Student: What surface does this antibody Fv cover on its target, a TNase-like domain-containing protein from Gammaproteobacteria?

Target sequence: MTDYHHYRCHVSRVVDGDTVDLVVDLGFRISIDVRVRLAGIDAPERYTEDGKKATARMNELASGITSVRTEKTGKYGRWLATLHDRDGRDINALLVEEGHARLWR

Starting design: VH: EVQLVQSGAEVKKPGASVKVSCKASGYTFTSFYIHWVRQAPGQGLEWIGGITPYDGYAFYRRKFQGRVTMTADTSTSTVYMELSSLRSEDTAVYYCARRLGPNSLSWAYWGQGTLVTVSS VL: DVQVTQSPSSLSASVGDRVTITCRSSQSLYTRYGFDALSWYLHKPGKAPQLLIYEGSNRASGVPDRFSGSGSGTDFTLTISSLQPEDFATYYCQQTFGPEWTFGQGTKVEIK

Modelled complex:
């Protein structure tokens, strides 16, 4: 269950296949820098062959990512996110469909 | 109505390549992945890989990596699967498939199948 | 990779029989979105596979209600409550959890 909204954003850095740094527009000329983990999925470790492929794919997608839907994880301390591109594609879902990530419990 | 119509049966020699087409209609071609699945005689279904026509990005089951190439032509709403270095065990019916909808990963729409026979 | 295994590999049944087919996953397919990433398909020779059940228990459009999917996590069952002549086919489960999508080996349902 989530209680958050979509925000405009752009990717400032790809960390790996399921982790990116975003600049998030909060409105009122306020933006924040935040590291997010893609909600509901798990990409391979960054230094494995599959992890390198997942990171490369995220880098290809990054410039097209324009919005984020964030999830508050309470006391677990990390931001979970669903990313969308300018055409509304769910980036989390396409990484699963392309085999760069699996669904996460 | 979503339809996927595949090219006709092929007979090939070992070592050759085959290119199977899948023409899509009834939906926005670039919005959905097309997956490829095959069934060899007496065997079960086997996923080969897929492609998104949105940007032409293709991804393959590891077993087929290096022998399969998938492409998409948005002007004709057609995807192609090419399998090279054919062997007798590649004899199978090849299907293209599309997922049910934007929020489902299950495949509801299938082509009619293309029999590829590899014989010496 | 996630593997799924069906049981039995084949069975013989008569029209009107209740048929059950099981699918076991090497790891849980239950997602944070509240569904199981498992599908069931029917396949007849010379025809394309037909989606029967998606997300563990949801019938696809046009699928008769004699077909039902149940189970969660690692253990799943397809039930045909009263077998009809058109139901003699091979049935496959498929995991859609990722990263590679795999099918069970199939269960052939034959007329007794």

Tutor: It covers a helix bearing target Glu97 and Glu98, the following loop through Arg102 and Leu103, and nearby residues including Arg57 and Asp87. Numbering is sequential along each chain. All structures and binding effects here come from prediction rather than measurement.

Student: How would you classify the candidate VL G98R, in CDR-L3: affinity-enhancing, affinity-reducing or neutral?

Tutor: Affinity-reducing, by prediction. The glycine only grazes target Arg102, and with arginine no reliable bound structure emerges. A bulky positive side chain may be unwelcome beside another. The starting sequence remains the working design.

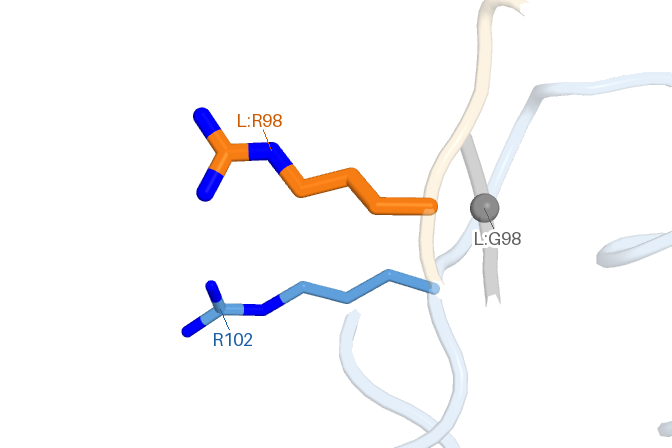
VL G98R near target Arg102, with the old side chain gray, the new one orange and target residues blue. In every panel, a dashed line is a polar contact in that particular model; the discussion ignores those that don't recur across predictions.

Student: Does VH F59Y, in CDR-H2, cost us anything in binding?

Tutor: Yes, some predicted binding is lost. Phenylalanine rests against target Glu97 and Glu98. The tyrosine candidate cannot be placed with confidence, so a poor fit for the added hydroxyl is only an inference. Phenylalanine stays.

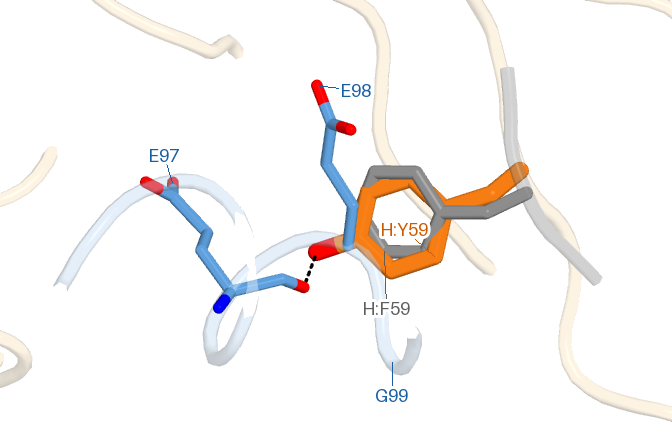
VH F59Y with target Glu97, Glu98 and Gly99.

Student: Would VH Y54R, in the same loop, strengthen the grip?

Tutor: No, it weakens the modelled grip. Tyrosine hydrogen-bonds to target Asp87 and lies against both Asp87 and Arg89. Arginine might seem a natural partner for the aspartate, but its binding geometry is uncertain, and we keep tyrosine.

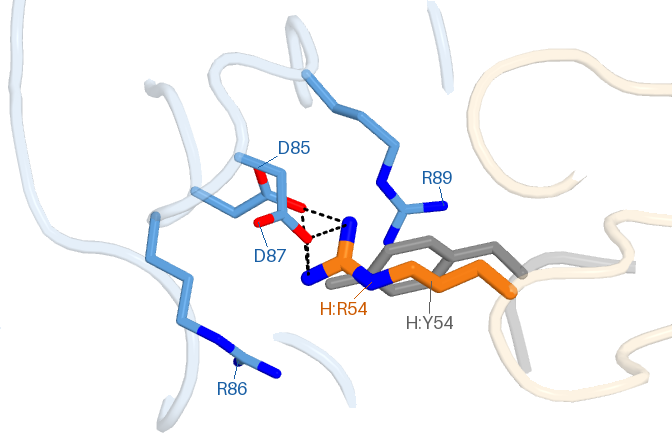
VH Y54R with target Asp85, Arg86, Asp87 and Arg89.

Student: If we make VL P99R, in CDR-L3, do we lose affinity?

Tutor: No, we are predicted to gain it. Proline contacts only target Gly99. Arginine also reaches target Pro44, Ala101 and Arg102 and forms a salt bridge with Asp50. Elsewhere, VH His35 gains packing against target Glu97, and VL Trp101 against target Val96. The longer side chain probably fills space that proline leaves open. It joins the working design.

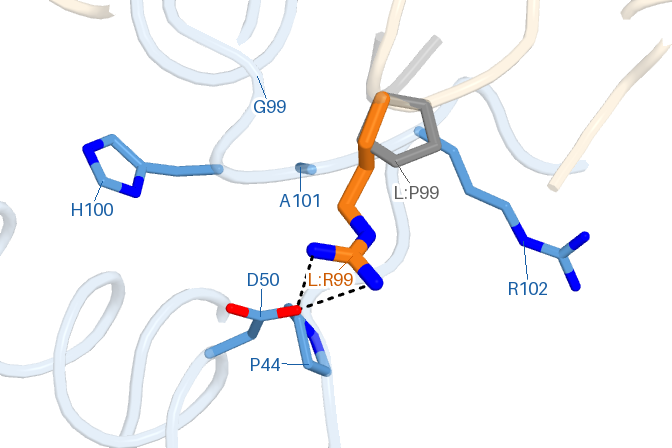
VL P99R with target Pro44, Asp50 and Gly99 through Arg102.

Student: Is complex formation favoured or disfavoured by VH L105F, in CDR-H3?

Tutor: Favoured, as computed. Leucine just brushes target Leu103, whereas phenylalanine settles against Ala93, Val96 and Glu97 on the target helix. A broad ring plausibly suits those nonpolar side chains and the carbon stem of the glutamate. This substitution is carried forward too.

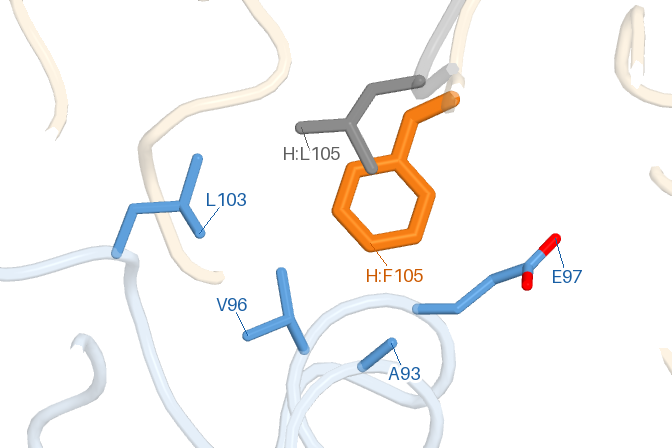
VH L105F with target Ala93, Val96, Glu97 and Leu103.

Student: How would you classify VL R99S?

Tutor: As strongly affinity-reducing in the prediction. Arginine spans target Pro44, Asp50, Gly99, Ala101 and Arg102, while serine yields no dependable arrangement of the complex. A small polar side chain is probably too short to cover that patch. Arginine stays.

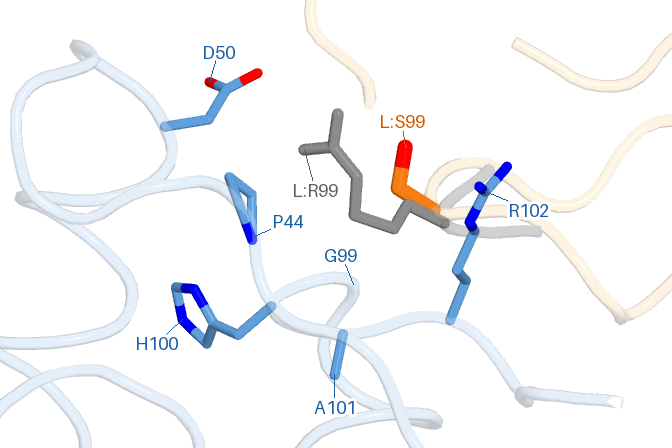
VL R99S with target Pro44, Asp50 and Gly99 through Arg102.

Student: Does VH Y54K cost us any binding?

Tutor: Yes, predicted binding drops. Lysine still lies against target Asp87 and Arg89, and trades tyrosine's hydrogen bond for a salt bridge to Asp87. Since arginine also falls short here, the ring may matter more than charge pairing, or target Arg89 may repel a positive neighbour. We retain tyrosine.

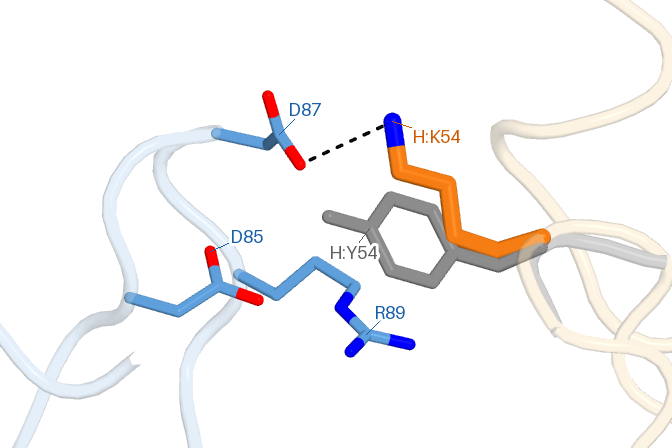
VH Y54K with target Asp85, Asp87 and Arg89.

Student: Would VH F59N strengthen the hold on the target?

Tutor: No, it is expected to weaken it greatly. Phenylalanine covers target Glu97 and Glu98, and the asparagine candidate has no trustworthy placement. Together with the tyrosine result, this suggests a preference for a large, wholly nonpolar side chain, even against acidic residues. Phenylalanine remains.

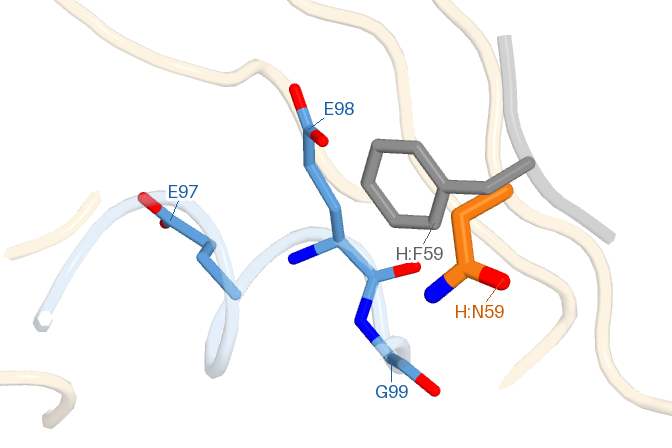
VH F59N with target Glu97, Glu98 and Gly99.

Student: If we make VH T52I, in CDR-H2, do we lose affinity?

Tutor: Yes, computed affinity falls steeply. Threonine lightly touches target Arg57 and Glu98; isoleucine is just as loosely in touch with target Arg57, Arg89 and Leu94. New contacts even appear elsewhere, including a backbone hydrogen bond from VL Arg32 to target Trp104, so the contacts do not explain the loss. The hydroxyl may matter in these charged surroundings, and threonine stays.

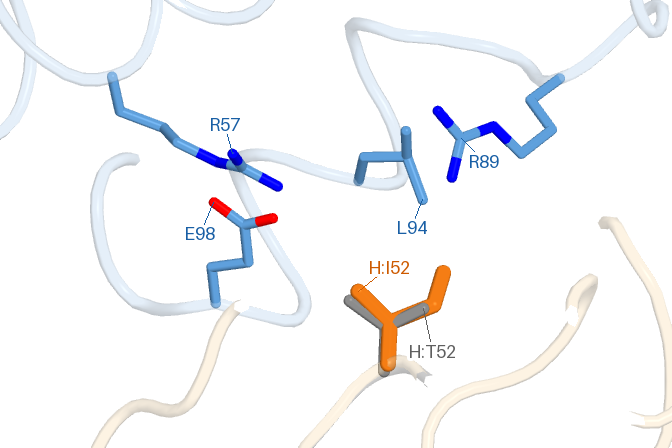
VH T52I with target Arg57, Arg89, Leu94 and Glu98.

Student: Is complex formation favoured or disfavoured by VL F97D, in CDR-L3?

Tutor: Heavily disfavoured, by prediction. Phenylalanine leans on target Leu103, and their backbones share a hydrogen bond. With aspartate, the binding mode is unresolved. Putting a charge beside leucine probably sacrifices nonpolar packing and may unsettle the backbone pairing. The working design is unchanged.

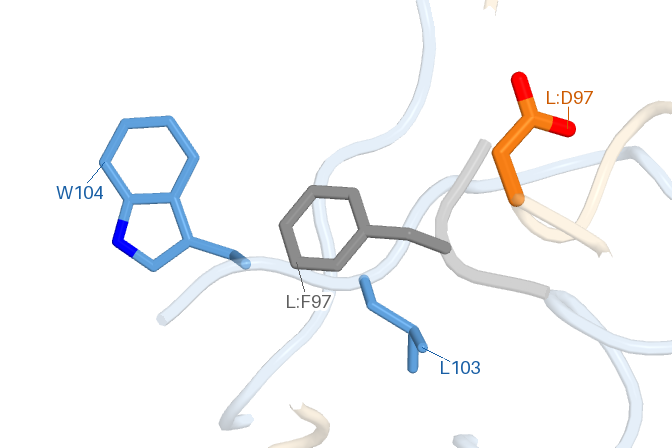
VL F97D with target Leu103 and Trp104.

Student: Is VH Y33I, in CDR-H1, affinity-enhancing, affinity-reducing or neutral?

Tutor: Affinity-enhancing, as modelled. Tyrosine contacts target Glu97 and Glu98, hydrogen-bonding to the latter. Isoleucine instead meets target Leu94 and Glu97. Meanwhile VH Thr52 gains a hydrogen bond to target Glu98, and VH Tyr57 gains packing against target His100. The smaller side chain seems to add a hydrophobic contact while a neighbour takes over the polar role. It enters the working design.

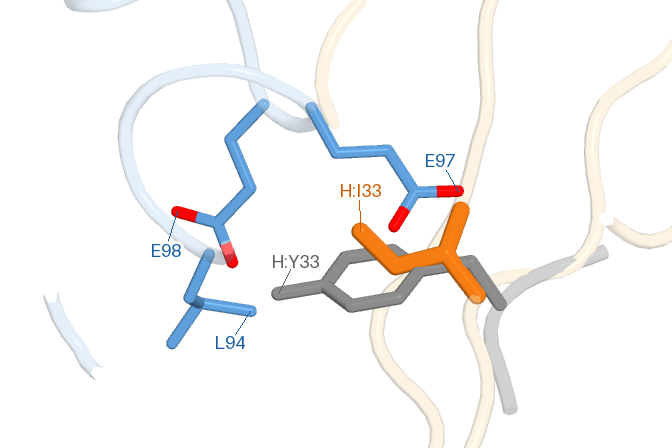
VH Y33I with target Leu94, Glu97 and Glu98.

Student: Does VH H35N, also in CDR-H1, cost us anything?

Tutor: Yes, binding is predicted to weaken. Both side chains hydrogen-bond to target Glu97, but asparagine lacks histidine's packing against it, and VH Phe105 loses its contact with that glutamate too. The hydrogen bond alone is apparently not enough, so histidine stays.

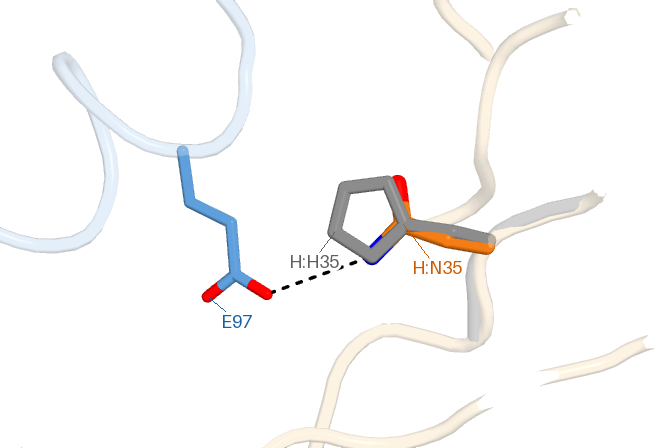
VH H35N with target Glu97.

Student: Would VH I33V strengthen the grip?

Tutor: No, modelled binding stays roughly where it is. Valine, one carbon smaller, keeps target Glu97 but no longer reaches Leu94. VH Phe105 exchanges its contact with target Glu97 for one with Leu103, and VL Arg99 loses target His100. These shifts seem to have little net effect, and isoleucine is retained.

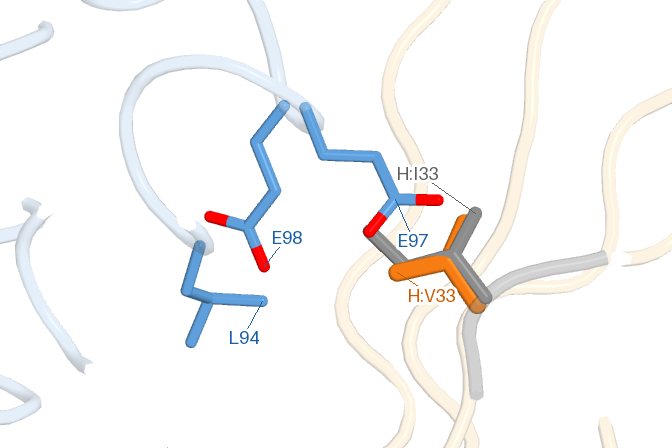
VH I33V with target Leu94, Glu97 and Glu98.

Student: If we make VL R99M, do we lose affinity?

Tutor: No, predicted affinity is about the same. Methionine gives up target Gly99 and the Asp50 salt bridge, yet still lies along Pro44, His100, Ala101 and Arg102. That suggests packing can serve here without a charge. With no clear gain, arginine stays.

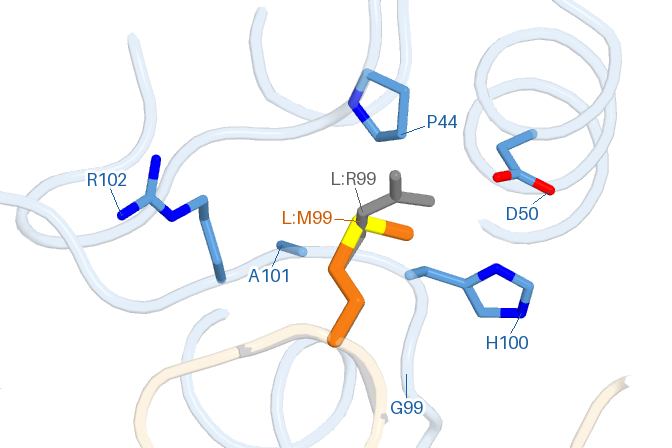
VL R99M with target Pro44, Asp50 and Gly99 through Arg102.

Student: Is complex formation favoured or disfavoured by VL R99L?

Tutor: Neither; it is computed to be essentially unaffected. Of arginine's target partners, leucine keeps Pro44, Ala101 and Arg102, while VH Ile33 loses target Leu94. Arginine, methionine and leucine all reach that shared patch, which may be what separates them from proline and serine. The working design keeps arginine.

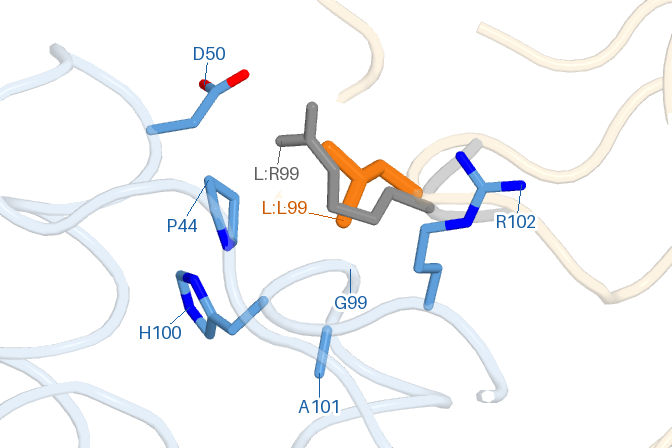
VL R99L with target Pro44, Asp50 and Gly99 through Arg102.

Student: How would you classify VL T96M, in CDR-L3?

Tutor: Neutral, by prediction. Threonine and methionine both merely skim target Leu103, and VH Ile33 again loses target Leu94. The extra length appears to find nothing new to hold, so threonine remains.

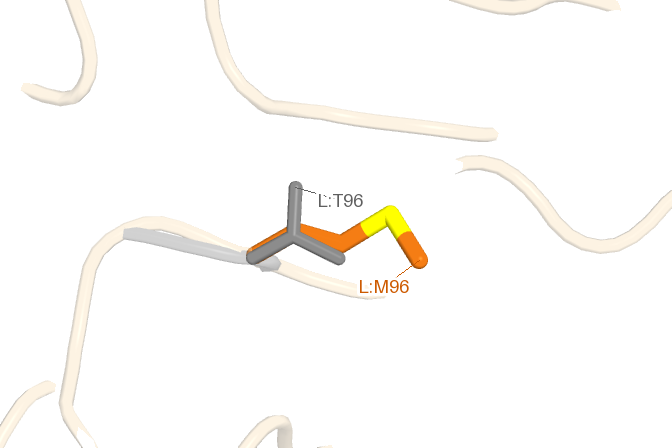
VL T96M, with no target residue close enough to be drawn.

Student: Which candidate ranks best overall?

Tutor: The working design carrying VL P99R, VH L105F and VH Y33I. It is predicted to bind far better than the start, and its interface is modelled with confidence.

Its sequence: VH: EVQLVQSGAEVKKPGASVKVSCKASGYTFTSFIIHWVRQAPGQGLEWIGGITPYDGYAFYRRKFQGRVTMTADTSTSTVYMELSSLRSEDTAVYYCARRLGPNSFSWAYWGQGTLVTVSS VL: DVQVTQSPSSLSASVGDRVTITCRSSQSLYTRYGFDALSWYLHKPGKAPQLLIYEGSNRASGVPDRFSGSGSGTDFTLTISSLQPEDFATYYCQQTFGREWTFGQGTKVEIK

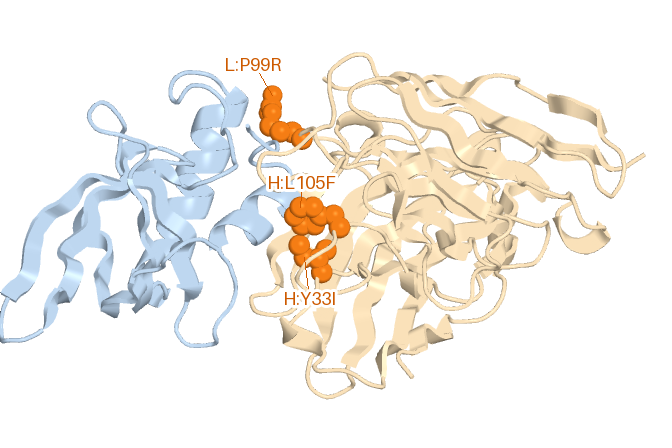
The whole final complex, with the target pale blue, the binder pale orange and side chains that differ from the start as orange spheres.

Student: So what does this target want from a binder?

Tutor: The predictions favour close packing around its helix, supported by polar partners for the glutamates. That means isoleucine or valine at VH 33, phenylalanine at VH 59 and VH 105, and histidine at VH 35. VH Thr52 hydrogen-bonds to target Glu98, and VH Arg99, which no candidate varies, forms a salt bridge with target Glu97.

On the target's loops, they favour VH Tyr54 against Asp87 and Arg89, VL Phe97 against Leu103, and arginine, methionine or leucine at VL 99 to reach Pro44, Ala101 and Arg102.

The largest predicted penalties come from small polar or acidic replacements at VH 59, VL 97 and VL 99, and from isoleucine at VH 52. The predictions also argue against positive side chains at VH 54, arginine at VL 98, tyrosine at VH 59 and asparagine at VH 35. Although this surface is rich in charge, fit appears to count for more than an extra salt bridge.